Side-chain recognition of a halobacterial protein-tyrosine-phosphatase by a minibinder

The target was a protein-tyrosine-phosphatase from Halobacteria, possibly a single domain of it.

Target sequence: MPPEPNATDRTATDRTATDRTVDSTDATCSNDADDDPVRIAFMCVRNAGRSQMATAVAERERERRGLTDRVEIATGGTQPADHVHEEVVEVMAEVGIDLSNRTPTAITIEELRSCDYVATMGCSTLDVGELGADANVDVRDWALLDPDGEDLDRVREIREEIAGRVEDLFAEIAADDDAA

Starting binder: QYSPSDQALLDQYAYYYYVEYPGGNPERGLERAMEALRELIYRYKAAGDIARQRAIQRDFRRAKRASRRLARQ

Co-folded model of the target and the binder:
């Protein structure tokens, strides 16, 4: 993995980076931005409930773990609604997340193929074509209940299930970084 | 543990990711490494071997990120 250690000059000549009066940039100098961000998409049919909740929870988890420069998050739907569901906005506001200005959007198959992970929530791989057969993308089917038309207690339960799955996904991503 | 055919793909990945990519032609190294990993992923998906599938996908994601970084230069 380290690009330089297998190359010509990782020998004694590089002790300079370890003991100089330097900040982190010079201490154990690996060259530059060594990792491209991990890209995650959260999607459902309408992009108005589950995927919006998942996106917001993931943005907060990303910040909590200090991964803002290392994780990119996208979201969308196959048939996006006009607005985030009112009950979803309310339930997320209870936990300090304001979705009232979020606008559901479409997400393309090409955008999904550029991701490392795609979490689908009540839209099957058939809804997104052959994405599930594509070796390039890790597709996770989270088979979550659609919150549309449910009472607030049910929407809160969906929120908590999403939070658990997002936390597990970020733990997996963090473990991959440590191995690198 | 791995079949001879799978081991050949693992060997291709190892050479192209750890030798060719850092010390030779980086585009070819990443392309050929990902080619081998992609085939292994298809095999483990078809076999329902989730543990191996996910392990190989971690390596694939790392190579794919490196490829995207290279393309931005």
């Amino acid at each position: 993995m380290p690009p330089e250690p297998n190359a010509t000059d990782r020998t004694a000549t590089d002790r300079t980076a370890t003991d100089r009066t330097v900040d982190s940039t010079d201490a154990t100098c690996s060259n530059d931005a060594d990792d491209d961000p991990v890209r995650i998409a959260f999607m459902c049919v309408r992009n108005a409930g589950r995927s919006q909740m998942a996106t917001a929870v993931a943005e907060r988890e990303r910040e909590r773990r200090g991964l803002t420069d290392r994780v990119e998050i996208a979201t969308g739907g196959t048939q996006p609604a006009d607005h985030v569901h009112e009950e979803v906005v309310e339930v997320m506001a209870e936990v300090g997340i304001d979705l009232s200005n979020r606008t559901p959007t479409a997400i393309t198959i090409e955008e999904l193929r550029s991701c490392d992970y795609v979490a689908t929530m009540g839209c099957s791989t058939l809804d997104v074509g052959e994405l599930g057969a594509d070796a390039n993308v890790d597709v996770r089917d989270w088979a979550l209940l659609d919150p549309d038309g449910e009472d607030l207690d049910r929407v809160r339960e969906i929120r908590e299930e999403i939070a658990g799955r997002v936390e597990d996904l970020f733990a997996e991503i963090a473990a991959d970084d440590d191995a690198a | 543990q791995y079949s001879p055919s799978d081991q050949a793909l693992l060997d291709q990945y190892a050479y192209y990711y750890y030798v060719e990519y850092p010390g030779g032609n980086p585009e070819r190294g990443l392309e050929r490494a990902m080619e081998a990993l992609r085939e292994l992923i298809y095999r483990y998906k078809a076999a329902g071997d989730i543990a191996r599938q996910r392990a190989i996908q971690r390596d694939f994601r790392r190579a794919k990120r490196a490829s995207r970084r290279l393309a931005r230069q």

All structures and binding outcomes described here were predicted by computation, and none was measured.

The first variant carried Q57→V in the binder's third helix. The starting design, the initial reference, could not be placed reliably on the target, so Q57 had no assignable contacts. The mutation appeared detrimental to predicted binding. The valine variant also lacked a defined position, leaving the loss unexplained.

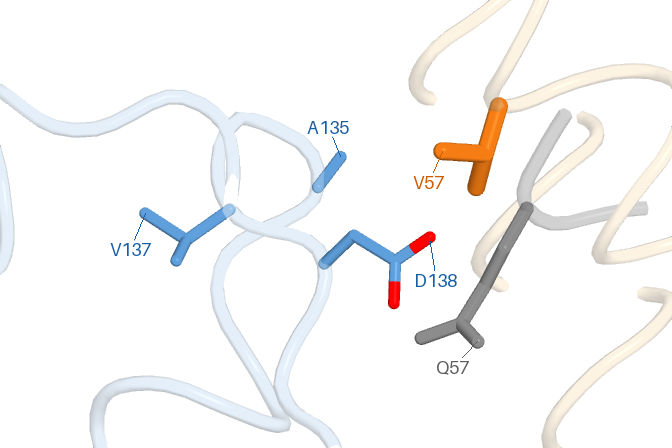
Q57→V with target A135, V137 and D138, showing the old side chain in gray, the new one in orange and target residues in blue. These views use one predicted model apiece and draw its polar contacts as dashes; the text counts only contacts that most of the models share.

R62→S shortened another third-helix residue whose contacts were unknown. The mutant was expected to bind about as avidly as the reference. Its placement remained uncertain, and it was not kept.

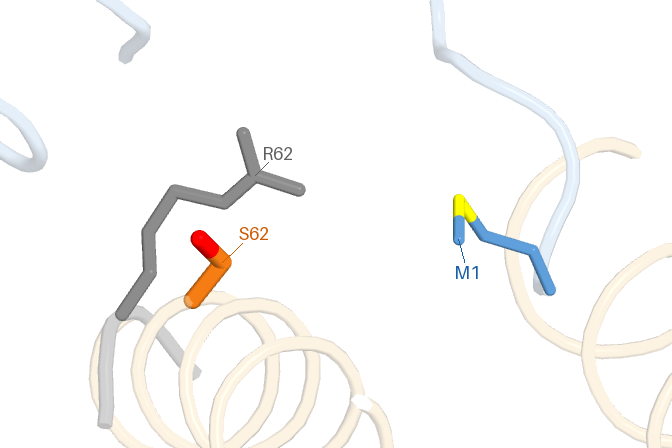
R62→S with target M1.

Q57→M exchanged the glutamine, still without known partners, for a flexible nonpolar chain. Incorporating it was predicted to reduce affinity. No trustworthy complex emerged, but neither hydrophobic replacement had suited this position.

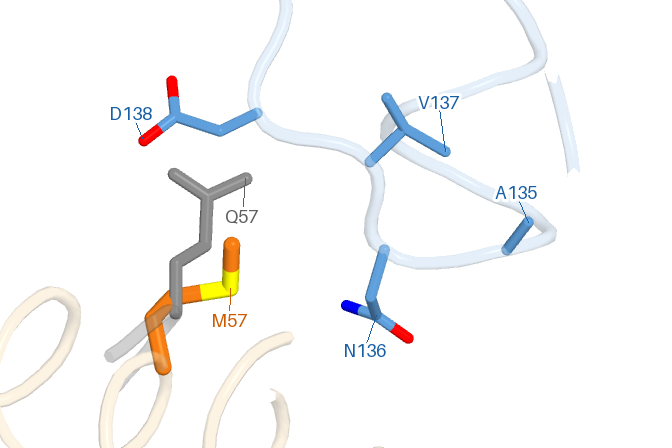
Q57→M with target A135, N136, V137 and D138.

Y18→F removed a hydroxyl from a first-helix residue with no established contacts. It appeared inconsequential for computed binding. The binder's position was still unresolved, and the tyrosine stayed.

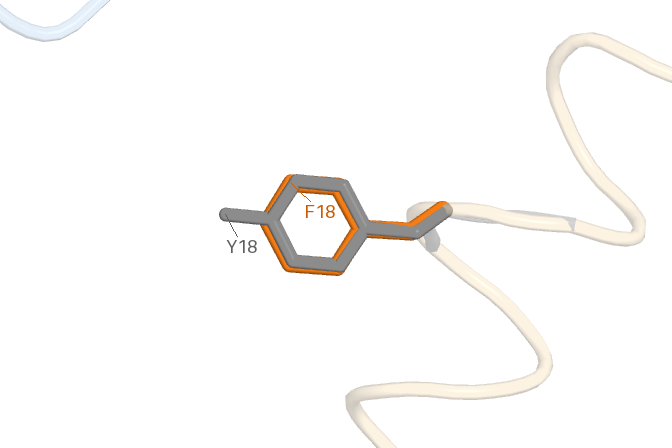
Y18→F, with the old binder overlaid on the new pose and no target residue near enough to draw.

Q57→R put a positive charge in place of the same glutamine. The mutant was expected to bind more avidly and became the reference. A well-defined complex now appeared, with R57 hydrogen-bonded to the backbone of target V137 and resting against D138. Arginine probably succeeded by offering what valine and methionine could not: a long hydrogen-bond donor with a charge complementary to an acidic surface.

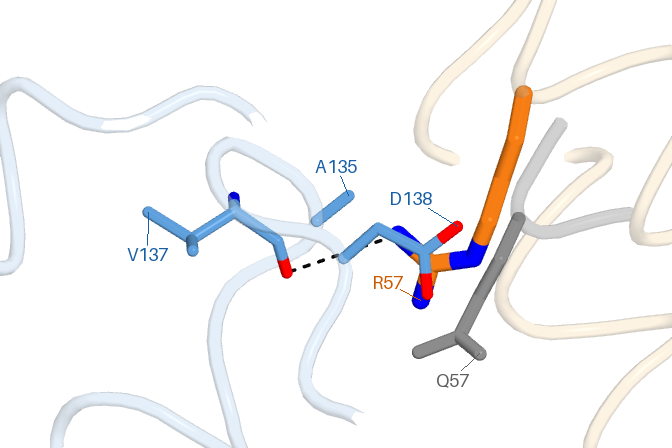
Q57→R with target A135, V137 and D138.

Next came Y18→M + D59→A + R61→K + R68→L. Binder Y18 and D59 had no consistent partners. R61 lay against target D116 and Y117, hydrogen-bonded to Y117 and formed salt bridges with D138 and D176. R68 paired with target D36 and D116 and bonded to the S114 backbone. Incorporating the set was predicted to reduce affinity sharply. The binder lost its defined position, plausibly because leucine cannot form salt bridges and lysine bridges several partners less readily than arginine, although no mutation was isolated.

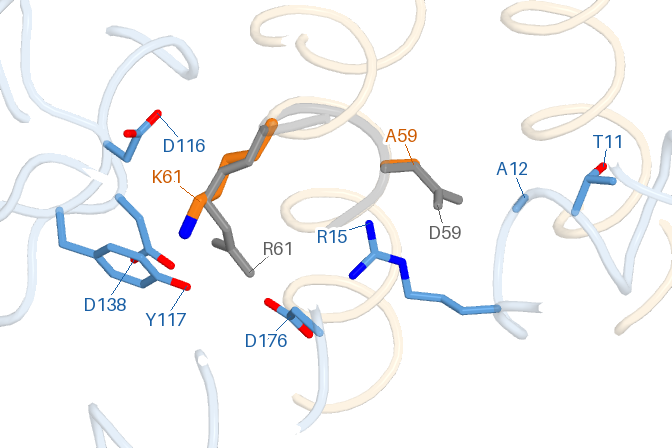
R61→K and D59→A, overlaid on the earlier pose, with target T11, A12, R15, D116, Y117, D138 and D176.

In I41→A + I56→L + R58→H + R62→K, the original I41 had rested on target A135 and R58 had formed a salt bridge with target D176. I56 had no regular contact, and R62 only grazed target D19. The combination appeared strongly detrimental to predicted binding. No dependable placement remained. A smaller side chain at 41 and a shorter, largely neutral one at 58 were the likeliest causes.

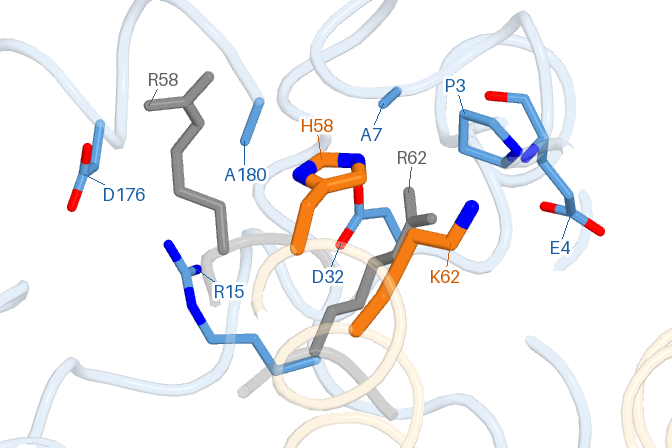
R58→H and R62→K with target P3, E4, A7, R15, D32, D176 and A180.

R38→Y + Y42→N + K45→V + R54→Q mainly altered the second helix. Binder R38 and Y42 leaned on target A135, while Y42 and K45 hydrogen-bonded to the backbones of target A133 and G132, respectively. R54 sat near the like charge of target R140. The mutant was expected to bind far less avidly than the reference. Its position became uncertain, perhaps because so much contact with this stretch, and so much positive charge, was disturbed at once.

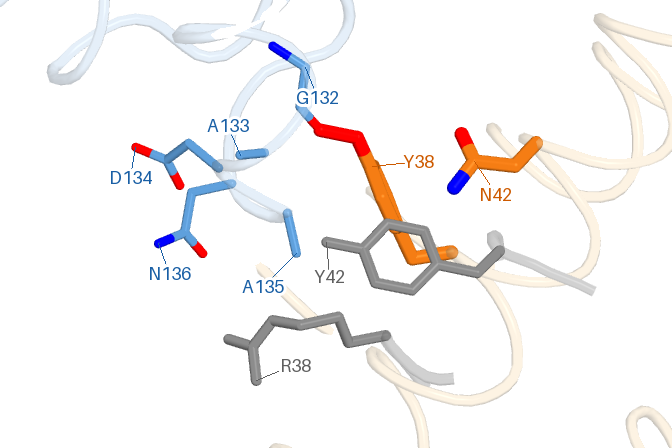
R38→Y and Y42→N with target G132, A133, D134, A135 and N136.

Y42→R + K45→M replaced the same two residues that bonded to the target backbone at A133 and G132. Incorporating the pair was predicted to boost affinity greatly, and it became the reference. Yet R42 only brushed target A133, D134 and A135, and M45 scarcely reached G132. The binder shifted: R65 gained contact with target V38 and R68 bonded to the P37 backbone, while F60 left target A135 and K64 stopped resting on N136. The benefit may have come from this reseating of the third helix, and could not be assigned to either mutation alone.

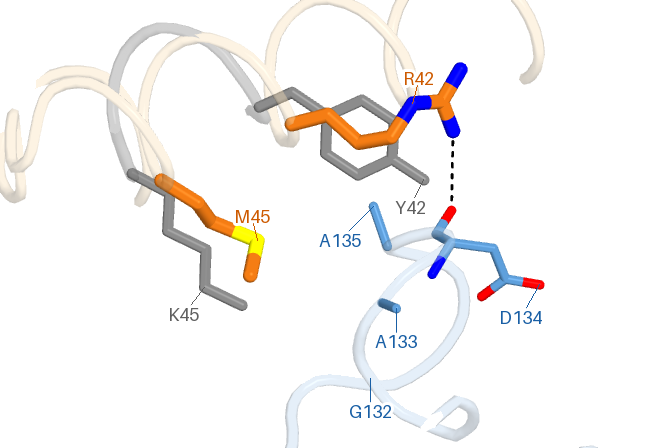
Y42→R and K45→M with target G132, A133, D134 and A135.

R61→E + R69→W changed the arginine that engaged target Y117, D138 and D176, and another that skimmed the target loop from A33 to D36. The pair appeared severely detrimental to modelled binding. E61 lay near the like charge of target D116, and W69 settled against N31 and A33. As the binder moved, R57 and K64 found new polar contacts, but K64 lost its bond to the target R113 backbone and R65 left V38. Reversing a charge amid carboxylates was the most probable cause.

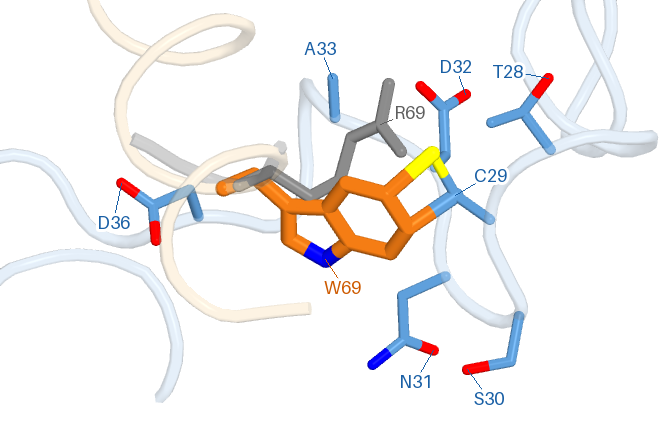
R69→W, with the old binder overlaid on the new pose, beside target T28, C29, S30, N31, D32, A33 and D36.

Y13→F + I41→Q + F60→E + R68→N altered residues that touched target P2, A135 and N136, respectively, along with R68, which bridged target D36 and D116 and bonded to the P37 and S114 backbones. The mutant was expected to bind much less avidly. It could not be positioned with confidence. Asparagine lacks the reach and charge of arginine, and two hydrophobic contacts had turned polar, so several losses may have added up.

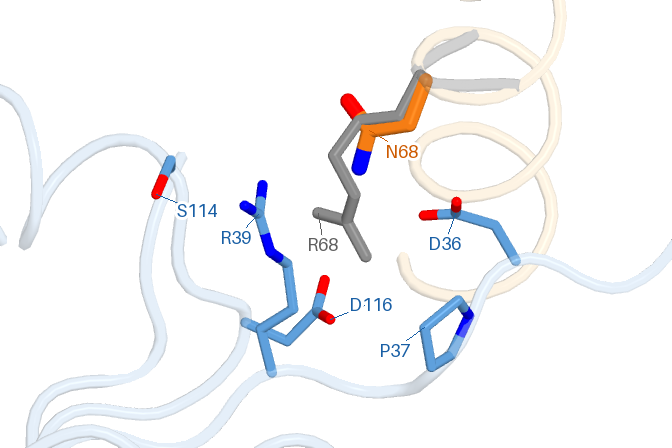
R68→N, overlaid on the earlier pose, with target D36, P37, R39, S114 and D116.

In R62→V + R65→W, the first arginine had no lasting contact and the second lay against target D36 and V38. Incorporating both was predicted to reduce affinity. V62 met target D176, A179 and A180, and W65 met V38, D176 and D177. The binder shifted, bringing M45 and R57 against target G132, but K64 lost its bonds to the target R113 and C115 backbones. The added nonpolar contact apparently did not repay the loss of charge and hydrogen bonds.

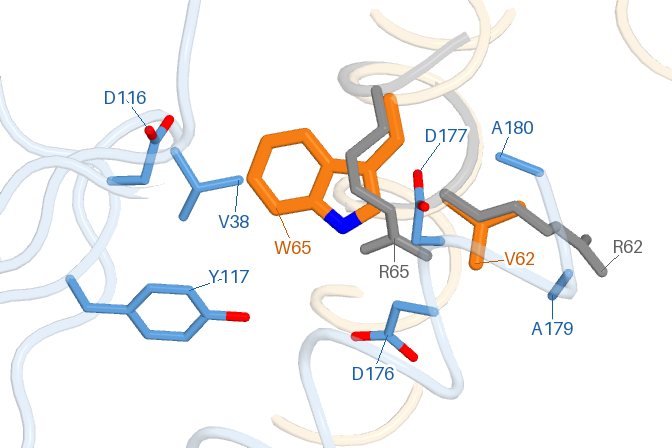
R65→W and R62→V, with the old binder overlaid on the new pose, beside target V38, D116, Y117, D176, D177, A179 and A180.

R42→A + R62→Q + R65→P + R68→L removed four arginines. R42 had grazed target A133 to A135, R62 had been free, R65 had touched D36 and V38, and R68 had bridged D36 and D116. The set appeared highly detrimental to predicted binding. The complex was no longer well defined. Besides the lost charge, proline may have distorted the third helix.

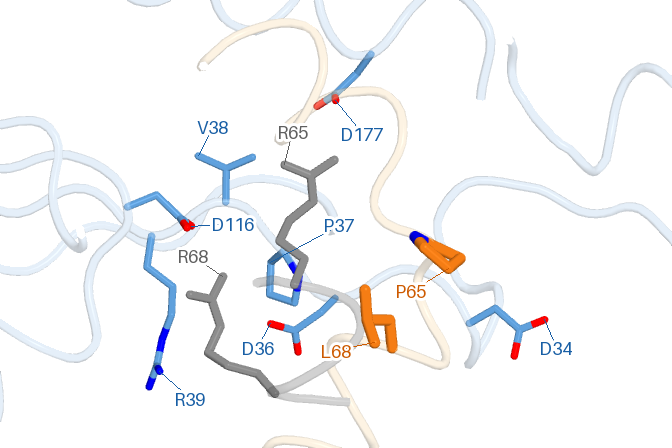
R68→L and R65→P, overlaid on the earlier pose, with target D34, D36, P37, V38, R39, D116 and D177.

R65→L alone replaced the arginine lying against target D36 and V38. The mutant was expected to bind far less avidly than the reference. L65 kept only the D36 contact. In the shifted complex, R57 bonded to the target A135 backbone and K64 paired with D116, but K64 lost its backbone bonds to R113 and C115, and R68 lost its bond to P37. R65 therefore seemed to hold its neighbors in register, consistent with the losses in the variants carrying tryptophan or proline there.

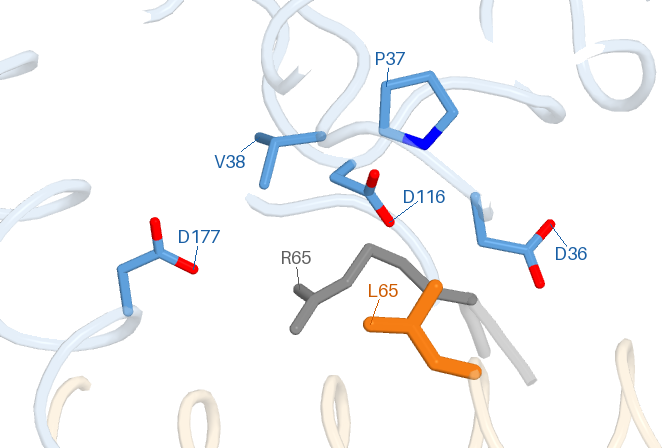
R65→L with target D36, P37, V38, D116 and D177.

R54→W + R62→Y replaced an arginine that paired with target E172 while close to R140, and another with no regular partner. Incorporating them was predicted to leave affinity about the same, and they were not kept. After a shift, W54 lightly touched target E172 and D176, and Y62 rested on A180. Losing a salt bridge may have been offset by relief of repulsion or by the new contact.

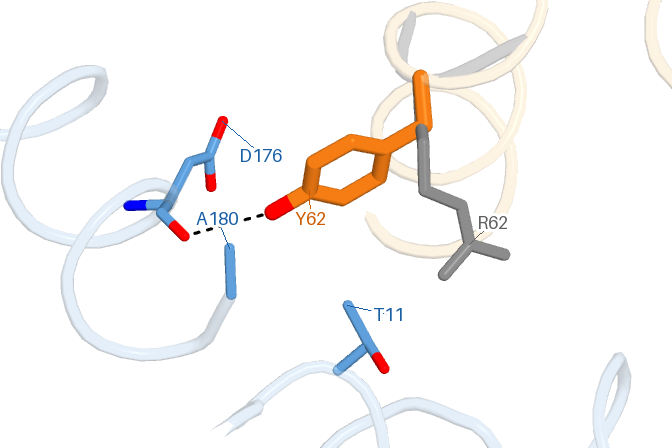
R62→Y, with the old binder overlaid on the new pose, beside target T11, D176 and A180.

Q1→N + P22→A + P26→E + E39→R changed binder residues that had no persistent contact with the target. The set appeared beneficial to predicted binding and became the reference. The binder moved, but among the new residues only A22 approached the target, grazing T28. The contacts did not explain the gain; replacing helical prolines or adding net positive charge might have contributed.

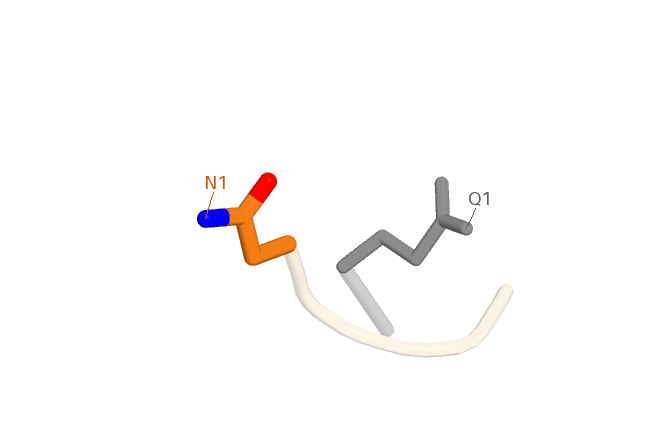
Q1→N, with the old binder overlaid on the new pose and no target residue near enough to draw.

Q12→E made an acid of a first-helix residue that just reached target P2. The mutant was expected to bind much as the reference did, and was not adopted. E12 had no stable contact, while a shift let R42 bond to the target D134 backbone. The charge was probably tolerated because it lay at the margin of the interface.

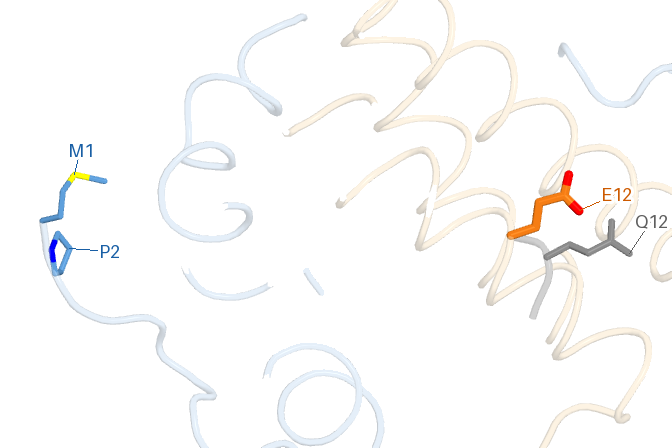
Q12→E with target M1 and P2.

The best design thus carried Q1→N + P22→A + P26→E + E39→R + Y42→R + K45→M + Q57→R. It was predicted to bind far better than the starting design, through a confidently modelled interface.

Final binder: NYSPSDQALLDQYAYYYYVEYAGGNEERGLERAMEALRRLIRRYMAAGDIARQRAIRRDFRRAKRASRRLARQ

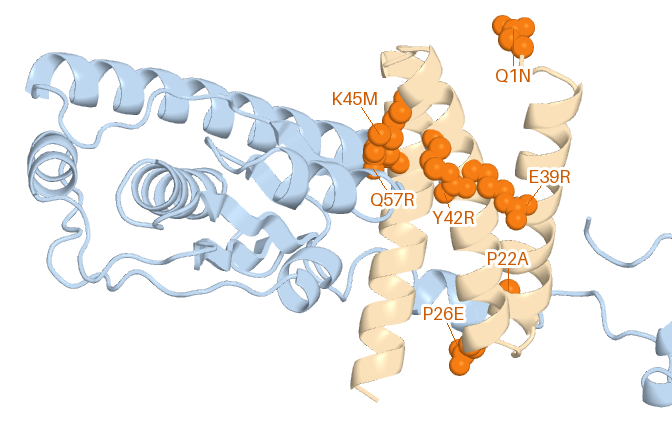
The final complex, with the target in pale blue, the binder in pale orange and side chains differing from the start as orange spheres.

For this target, the predictions favored a third helix lined with long, basic side chains that meet both carboxylates and exposed backbone. Single mutations supported arginine at binder 57, against target D138, and at 65, against V38 and the A33 and D36 backbones. Contacts and combined mutations also pointed to R61 for target Y117, D138 and D176, R68 for D36 and D116, and R58 for D176. K64, bonded to the target R113, C115 and N136 backbones, and R72, paired with D36, completed this face but were never mutated.

Beside it, the models favored hydrophobic I41 and F60 against target A135 and N136, with R38 and R42 along the same loop, M45 accompanying R42, and Y15 on target P2. Binder positions 12, 54 and 62 seemed more permissive. The predictions argued against nonpolar replacements at 57, 65 or 68, an acid at 61, and a proline within the contact helix, even where a substitute made new contacts of its own.